# Side-chain recognition between a minibinder and a Brevundimonas BLUF protein

The starting design was an 84-residue minibinder that laid two helices and part of a sheet against a BLUF domain-containing protein from Brevundimonas sp.

Target sequence: MAISLKTSPDALEQLIYVSIDTREVTNPIRAADILAEARRNNARDDITGVLTFTGGRFVQILEGRNDRLEDLLARLAVDHRHRDLNILERRTITHRDFQGWDMVSPRLARSQIDRLNILLNQTPTDLDAYVDLLAEAVHRQANALAEYGYDPREDAPDGQSAGSPTA

Starting binder: MSKNRKVIIELKEDGETVIVRVYKKKDDDYILVRQIEEDLYGFDLLIDIANWYRKRNPELSDDELIALAVELIIKAFGPEVVEQ

Structure prediction before any mutation:
Amino acid sequence: MAISLKTSPDALEQLIYVSIDTREVTNPIRAADILAEARRNNARDDITGVLTFTGGRFVQILEGRNDRLEDLLARLAVDHRHRDLNILERRTITHRDFQGWDMVSPRLARSQIDRLNILLNQTPTDLDAYVDLLAEAVHRQANALAEYGYDPREDAPDGQSAGSPTA
Amino acid sequence: MSKNRKVIIELKEDGETVIVRVYKKKDDDYILVRQIEEDLYGFDLLIDIANWYRKRNPELSDDELIALAVELIIKAFGPEVVEQ
């Protein structure tokens, strides 16, 4: 019996998922530590992405090789800080929308959060608009900060800013 | 000298909003010079900027580094992101 494989293990994929925070109330420093851990793991595995959190739900968009995303999902499934992981969309891509970001949580205004929630709850989910809104927010944030000299990608571990816009 | 800035970080009663207050030493008192509000997970950007400053300024205290990060956020997002 032959098993049909739809995606090779090294195909570049983009995945969006939702999970429920277990209500481990955190001070601001603990929240930053969680993101730092995600960034280290993602840098190791060449995964890029964005995370948002509101109303007790994590929403993430992740980009990387199929096999590395599968390994990450397996780790998330046993993570005590999340439950009810729900994959909303998974697709093959030809370019990353969050290149240069091992994990970013952009600063969002209330109206942007409301818009994202509307897009996420549509039937069917308008994933392209959702990703575009987040990618725009990340890029505007990075550009605004860069005008005042902030460039965190030059200071990434091991000095790797590979995949920055100038590459 | 290392105490020219004092930073107080307060989690509001809603459990989701962080207030960051920056004070400057003047004589024997501290005077509030900056205040911002961040969503709890949005506070991560402030910490990232402070750590970025730390790599270039290892002599500065944590409060001074956070004060620099607050200045940067205000410059980049200030009047256009202030809530009423």

On the binder's first helix, Leu40, Tyr41 and Phe43 covered a nonpolar target patch comprising Pro28, Ile29, Ala31, Phe53 and Phe58. Binder Leu45, Ile49 and Trp52, with Leu72, Ala76 and Phe77 of the second helix, met the target segment from Gln141 to Tyr150. Salt bridges joined binder Glu38 to target Arg107, and binder Asp44 and Asp48 to target Arg39.

All structures and binding outcomes here were computed predictions, not measurements. Each variant was built on the current lead, initially the starting design.

## Y41L+A76M

The Y41L+A76M variant was predicted to bind far less strongly than the starting design. Binder Leu41 kept target Phe53 but exchanged the tyrosine's contacts with Ala31 and Phe58 for Leu51, Thr52 and Ser105. Binder Met76 touched target Gln141 instead of Tyr148, and the pose shifted. Either the missing ring or added bulk on the second helix could have been responsible.

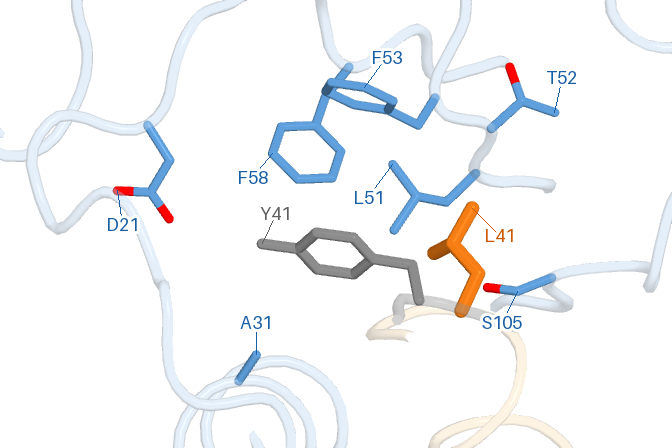
Y41L, with the old side chain in gray, the new in orange, and target residues including Ala31, Phe53 and Phe58 in blue. Each close-up shows one of several predicted models, with close polar atoms joined by dashes; the text goes by what most predictions agree on, which may be fewer bonds.

## L40F+L72M

The L40F+L72M change was neutral for predicted binding. In a shifted pose, binder Phe40 left target Pro28 and took over Ala31, Phe53 and Phe58 from binder Tyr41, suggesting that one ring could substitute for another. Binder Met72 retained the leucine's partners. Neither mutation was kept.

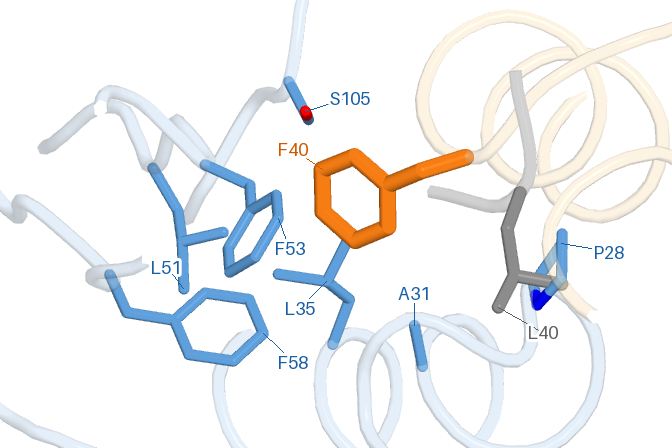
L40F near target Pro28, Ala31, Phe53 and Phe58.

## E38K+L45F

E38K+L45F was computed to be strongly unfavorable. Binder Glu38, on the third strand, had paired with target Arg107, while binder Leu45 had rested on target Gln141 and Leu145. The variant could not be placed reliably, so charge repulsion and crowding remained conjectures.

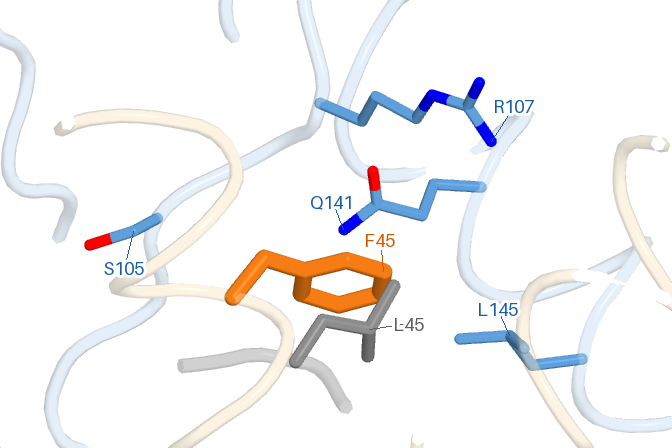
L45F with target Arg107, Gln141 and Leu145.

## F43D+L72I

F43D+L72I yielded a binder expected to grip far less firmly than the current lead. Binder Asp43 abandoned target Pro28 and Ile29, binder Ile72 only grazed target Leu145 and Tyr148, and the pose moved. A carboxylate and a differently branched side chain probably weakened the nonpolar packing, in unknown proportions.

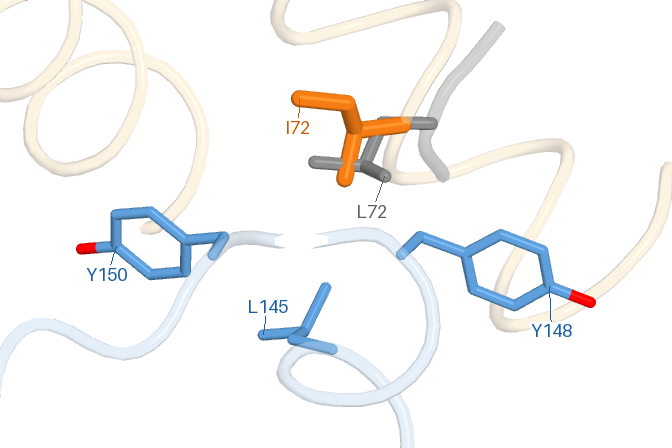
L72I beside target Leu145, Tyr148 and Tyr150.

## L40V+F43L

The L40V+F43L variant was predicted to bind about as strongly as the current lead, which stayed in place. Both new residues still met target Pro28; binder Val40 added target Phe53, while binder Leu43 lost target Ile29. Smaller hydrophobic groups apparently sufficed here.

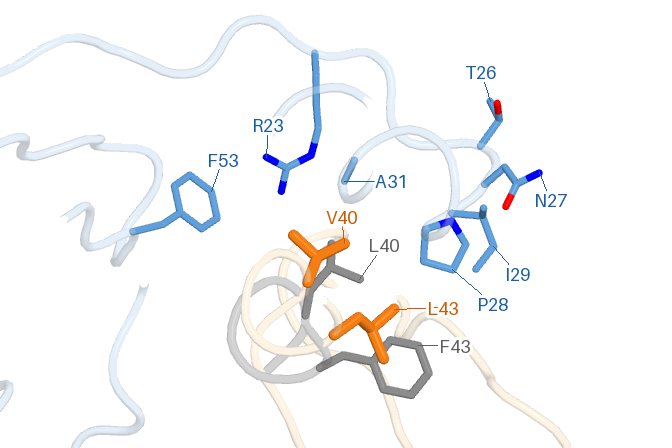
L40V+F43L near target Pro28, Ile29 and Phe53.

## E37K+A76T

The E37K+A76T change hurt predicted binding. Binder position 37 scarcely reached target Arg107 with either charge. Binder Thr76 lost target Tyr148, and its neighbor Phe77 lost target Gln141 and Ala144, suggesting that the branched threonine disturbed a close fit between helices.

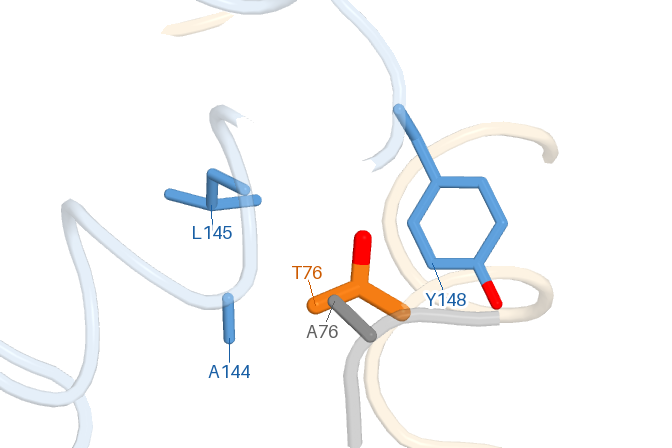
A76T facing target Ala144, Leu145 and Tyr148.

## Y41H+K55R

Y41H+K55R was computed to be favorable and became the current lead. Binder His41 left target Ala31 and Phe58, lay against Thr52, Phe53, Ser105 and Pro106, and hydrogen-bonded to the Phe53 backbone. The shifted pose also brought binder Leu11, Val18 and Phe43 onto target Asn27, Ile29 and Ala32, respectively. Binder Arg55, like the lysine, only brushed target Asp155. The visible changes centered on the histidine, but neither mutation was tested alone.

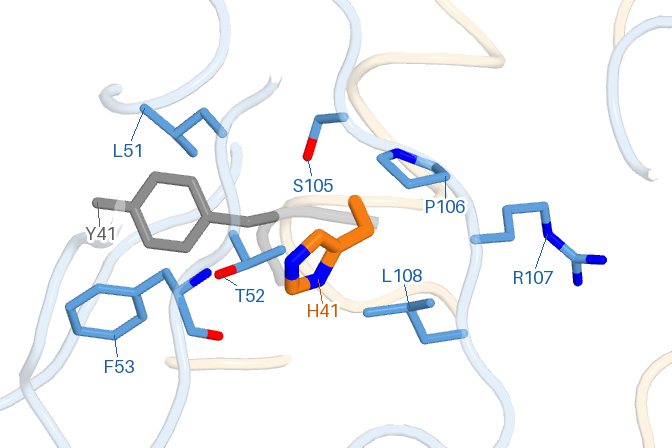
Y41H among target Thr52, Phe53, Ser105 and Pro106.

## L45Q+K75Y

L45Q+K75Y produced a much weaker modelled grip than the current lead's. Binder Gln45 hydrogen-bonded to target Arg107 but gave up the leucine's packing against Arg107, Gln141 and Leu145. Binder Tyr75 preserved the lysine's contacts with target Tyr148, making lost hydrophobic contact at binder position 45 the likelier cause.

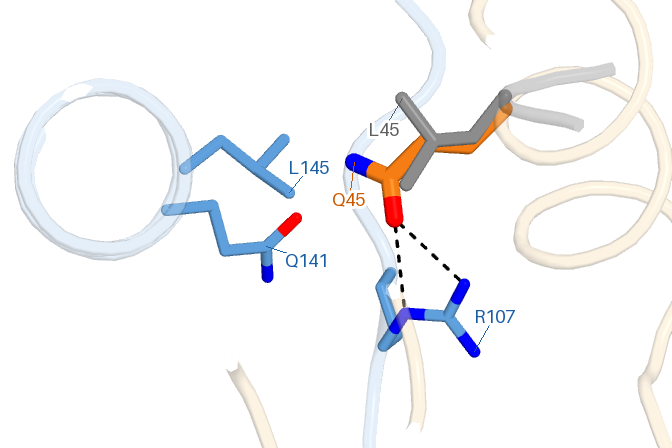
L45Q beside target Arg107, Gln141 and Leu145.

## D44N+K75N

The D44N+K75N variant roughly matched the current lead in predicted binding and was not adopted. Binder Asn44 replaced the salt bridge to target Arg39 with a hydrogen bond and still touched Leu35, so a formal charge seemed dispensable. Binder Asn75 kept both the packing and the backbone hydrogen bond to target Tyr148.

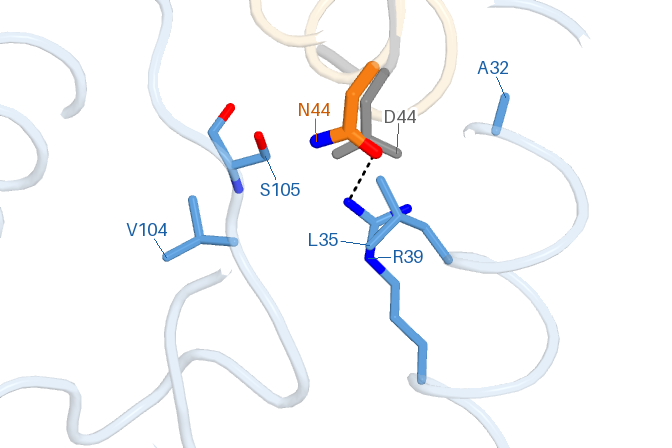
D44N near target Leu35, Arg39 and Ser105.

## R21K+R56K

The R21K+R56K change left predicted binding about the same and was set aside. Neither binder arginine had a persistent target partner in the current lead. Binder Lys21, on the second strand, gained none, and Lys56 merely skimmed target Asp155, as befitted charge-preserving exchanges away from the main contacts.

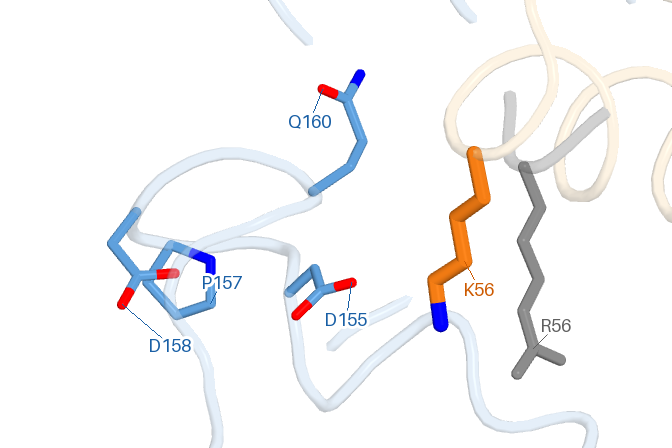
R56K near target Asp155, Pro157 and Asp158.

## I9H+H41Y

I9H+H41Y was favorable in the predictions and became the current lead. On the binder's first strand, Ile9 had hardly reached target Ile29, whereas His9 rested on Pro28. The restored binder Tyr41 gave up the histidine's backbone bond, hydrogen-bonded to target Asp21, and settled among Ala31, Ile34, Leu35, Leu51, Phe53 and Phe58. As the pose shifted, binder Glu16 reached target Phe53 and Thr54.

This lead differed from the start only by I9H+K55R, so the tyrosine's fuller seating probably depended on its new context.

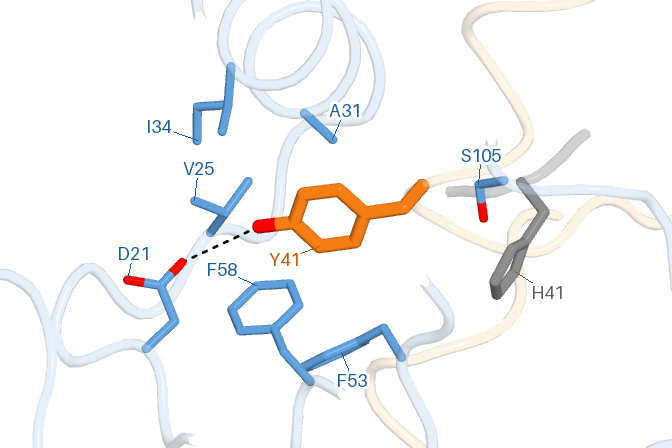
H41Y among target Asp21, Ala31, Ile34, Phe53 and Phe58.

## H9R+R55L

H9R+R55L gave a binder expected to hold far less firmly. Binder Arg9 lost target Pro28. In the current lead, binder Arg55 had come to lie against target Asp155 and hydrogen-bond to the backbone of Pro152 and Glu154, bonds that a leucine side chain cannot donate. Either loss could have mattered.

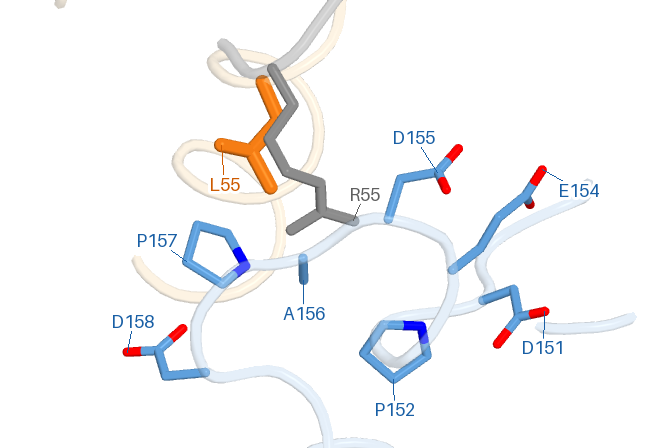
R55L beside target Pro152, Glu154 and Asp155.

## H9G+G42D

The H9G+G42D variant was predicted to bind much less strongly than the current lead. Binder Gly42 had just grazed target Ser105, and Asp42 now lay against target Arg107, without a salt bridge. Binder positions 9 and 40 both lost target Pro28. Reduced cover of that proline, or the side chain added to the first helix, might have explained the decline.

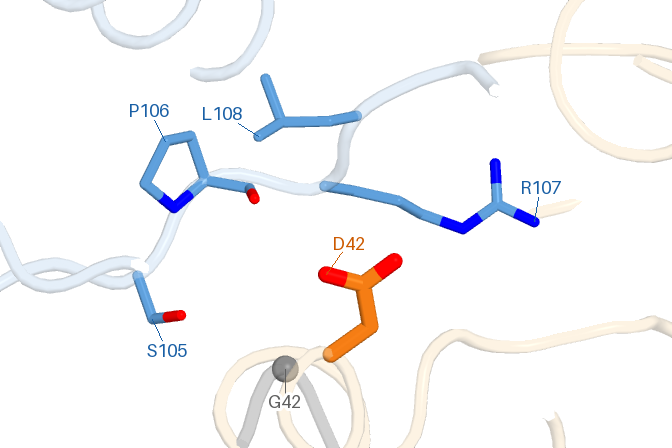
G42D near target Ser105, Pro106 and Arg107.

## V18L+K75R

The V18L+K75R change was neutral for modelled binding and was not retained. Binder Leu18, on the second strand, touched target Pro28 as valine had. Binder Arg75 stayed against target Tyr148, although the backbone hydrogen bond disappeared. Both mutations preserved the side chain's general character.

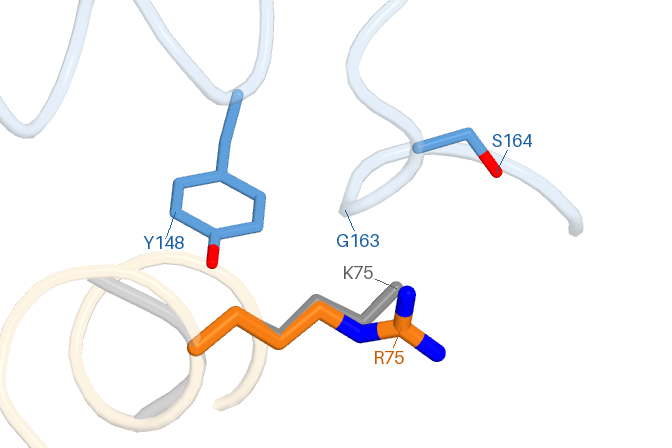
K75R beside target Tyr148.

## L45F+L72M

L45F+L72M was computed to be strongly unfavorable. Binder Phe45 kept target Gln141 and Leu145 but exchanged Arg107 for Tyr150, while binder Glu16 lost target Thr54 and Gly56. Binder Met72 kept the leucine's partners and had appeared earlier in a neutral variant, so the bulky ring was the more probable cause.

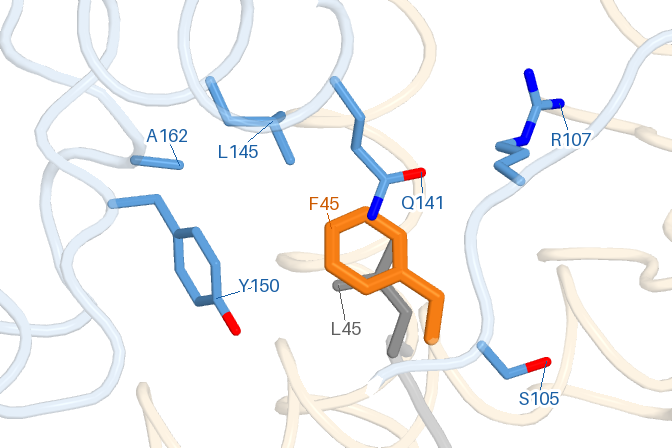
L45F among target Arg107, Gln141, Leu145 and Tyr150.

## D44Y+A76R

D44Y+A76R yielded a far looser predicted grip. Binder Tyr44 gained nonpolar contacts with target Ala31 and Leu51 but, unlike the earlier asparagine, kept no polar link to Arg39. Binder Arg76 retained the alanine's partners, yet the pose shifted and binder His9 left target Pro28. Either large side chain could have displaced the binder.

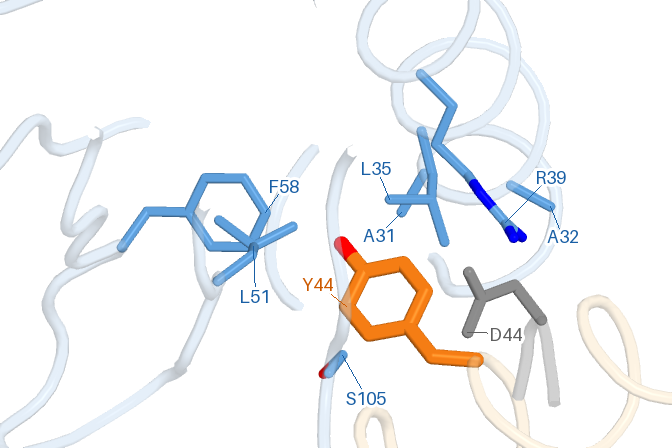
D44Y near target Ala31, Leu35, Arg39 and Leu51.

## E38M+I73L

The E38M+I73L variant was expected to bind far less strongly than the current lead. Binder Glu38 and Ile73 had both lain against target Arg107, the glutamate also forming a salt bridge. In the altered pose, binder Met38 had no lasting partner and Leu73 only brushed target Leu145. Releasing the arginine was a plausible cause.

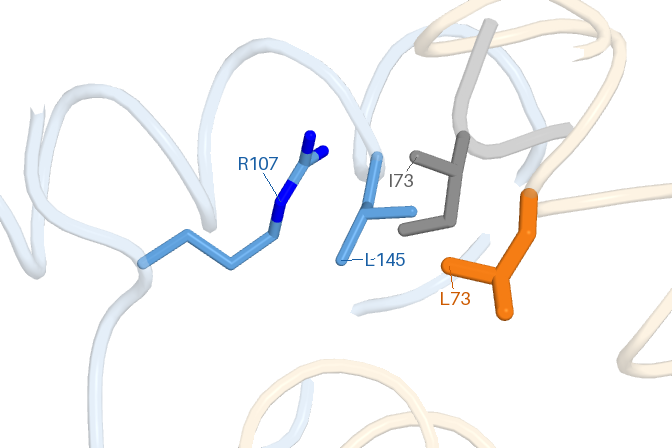
I73L with target Arg107 and Leu145.

## D39N+D48R

D39N+D48R was predicted to be favorable and was carried forward. Binder Asp39 had made only glancing contacts, whereas Asn39 hydrogen-bonded to the backbone of target Phe53. Binder Asp48 had by now almost disengaged from target Arg39; the longer Arg48 formed a salt bridge with target Asp155 and a hydrogen bond to the Pro152 backbone. Together these gains apparently outweighed the nearby like charge of target Arg39.

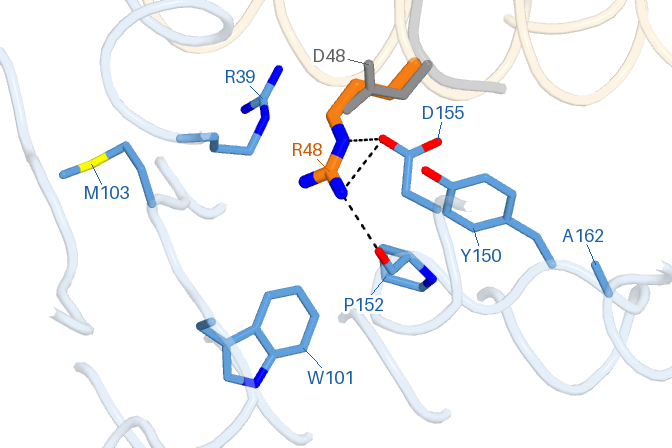
D48R among target Arg39, Pro152 and Asp155.

## I9H+D39N+D48R+K55R

The best design overall carried these four mutations and was predicted to bind far better than the start, with a confidently modelled interface.

Final binder: MSKNRKVIHELKEDGETVIVRVYKKKDDDYILVRQIEENLYGFDLLIRIANWYRRRNPELSDDELIALAVELIIKAFGPEVVEQ

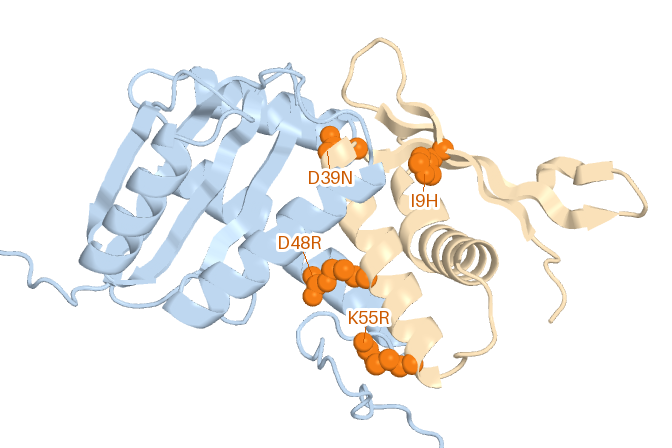
The whole final complex, with the target pale blue, the binder pale orange and side chains that differ from the start as orange spheres.

## What the predictions favored

The predictions favored nonpolar cover of two target surfaces. Around target Pro28, Ala31 and Phe53, the best arrangement used aromatic binder Tyr41, hydrophobic residues at 18, 40 and 43, and His9. Along target Gln141 to Tyr150, it used binder Leu45, a small Ala76, and Ile49, Trp52, Leu72 and Phe77. Binder position 75 was more permissive.

The favored polar contacts were an acid at binder 38 for target Arg107, with binder Ile73 alongside, and aspartate or asparagine at binder 44 for target Arg39. Binder Asn39 reached the backbone of target Phe53, while binder Arg48 and Arg55 engaged the target loop from Pro152 to Ala156.

The predictions argued against aromatic or polar replacements at binder 45, larger residues at 76, leucine at 41, acids at 42 or 43, tyrosine at 44, arginine or glycine at 9, and removal of the charge at 38 or 55. Because mutations always came in pairs, each of these preferences remained an inference.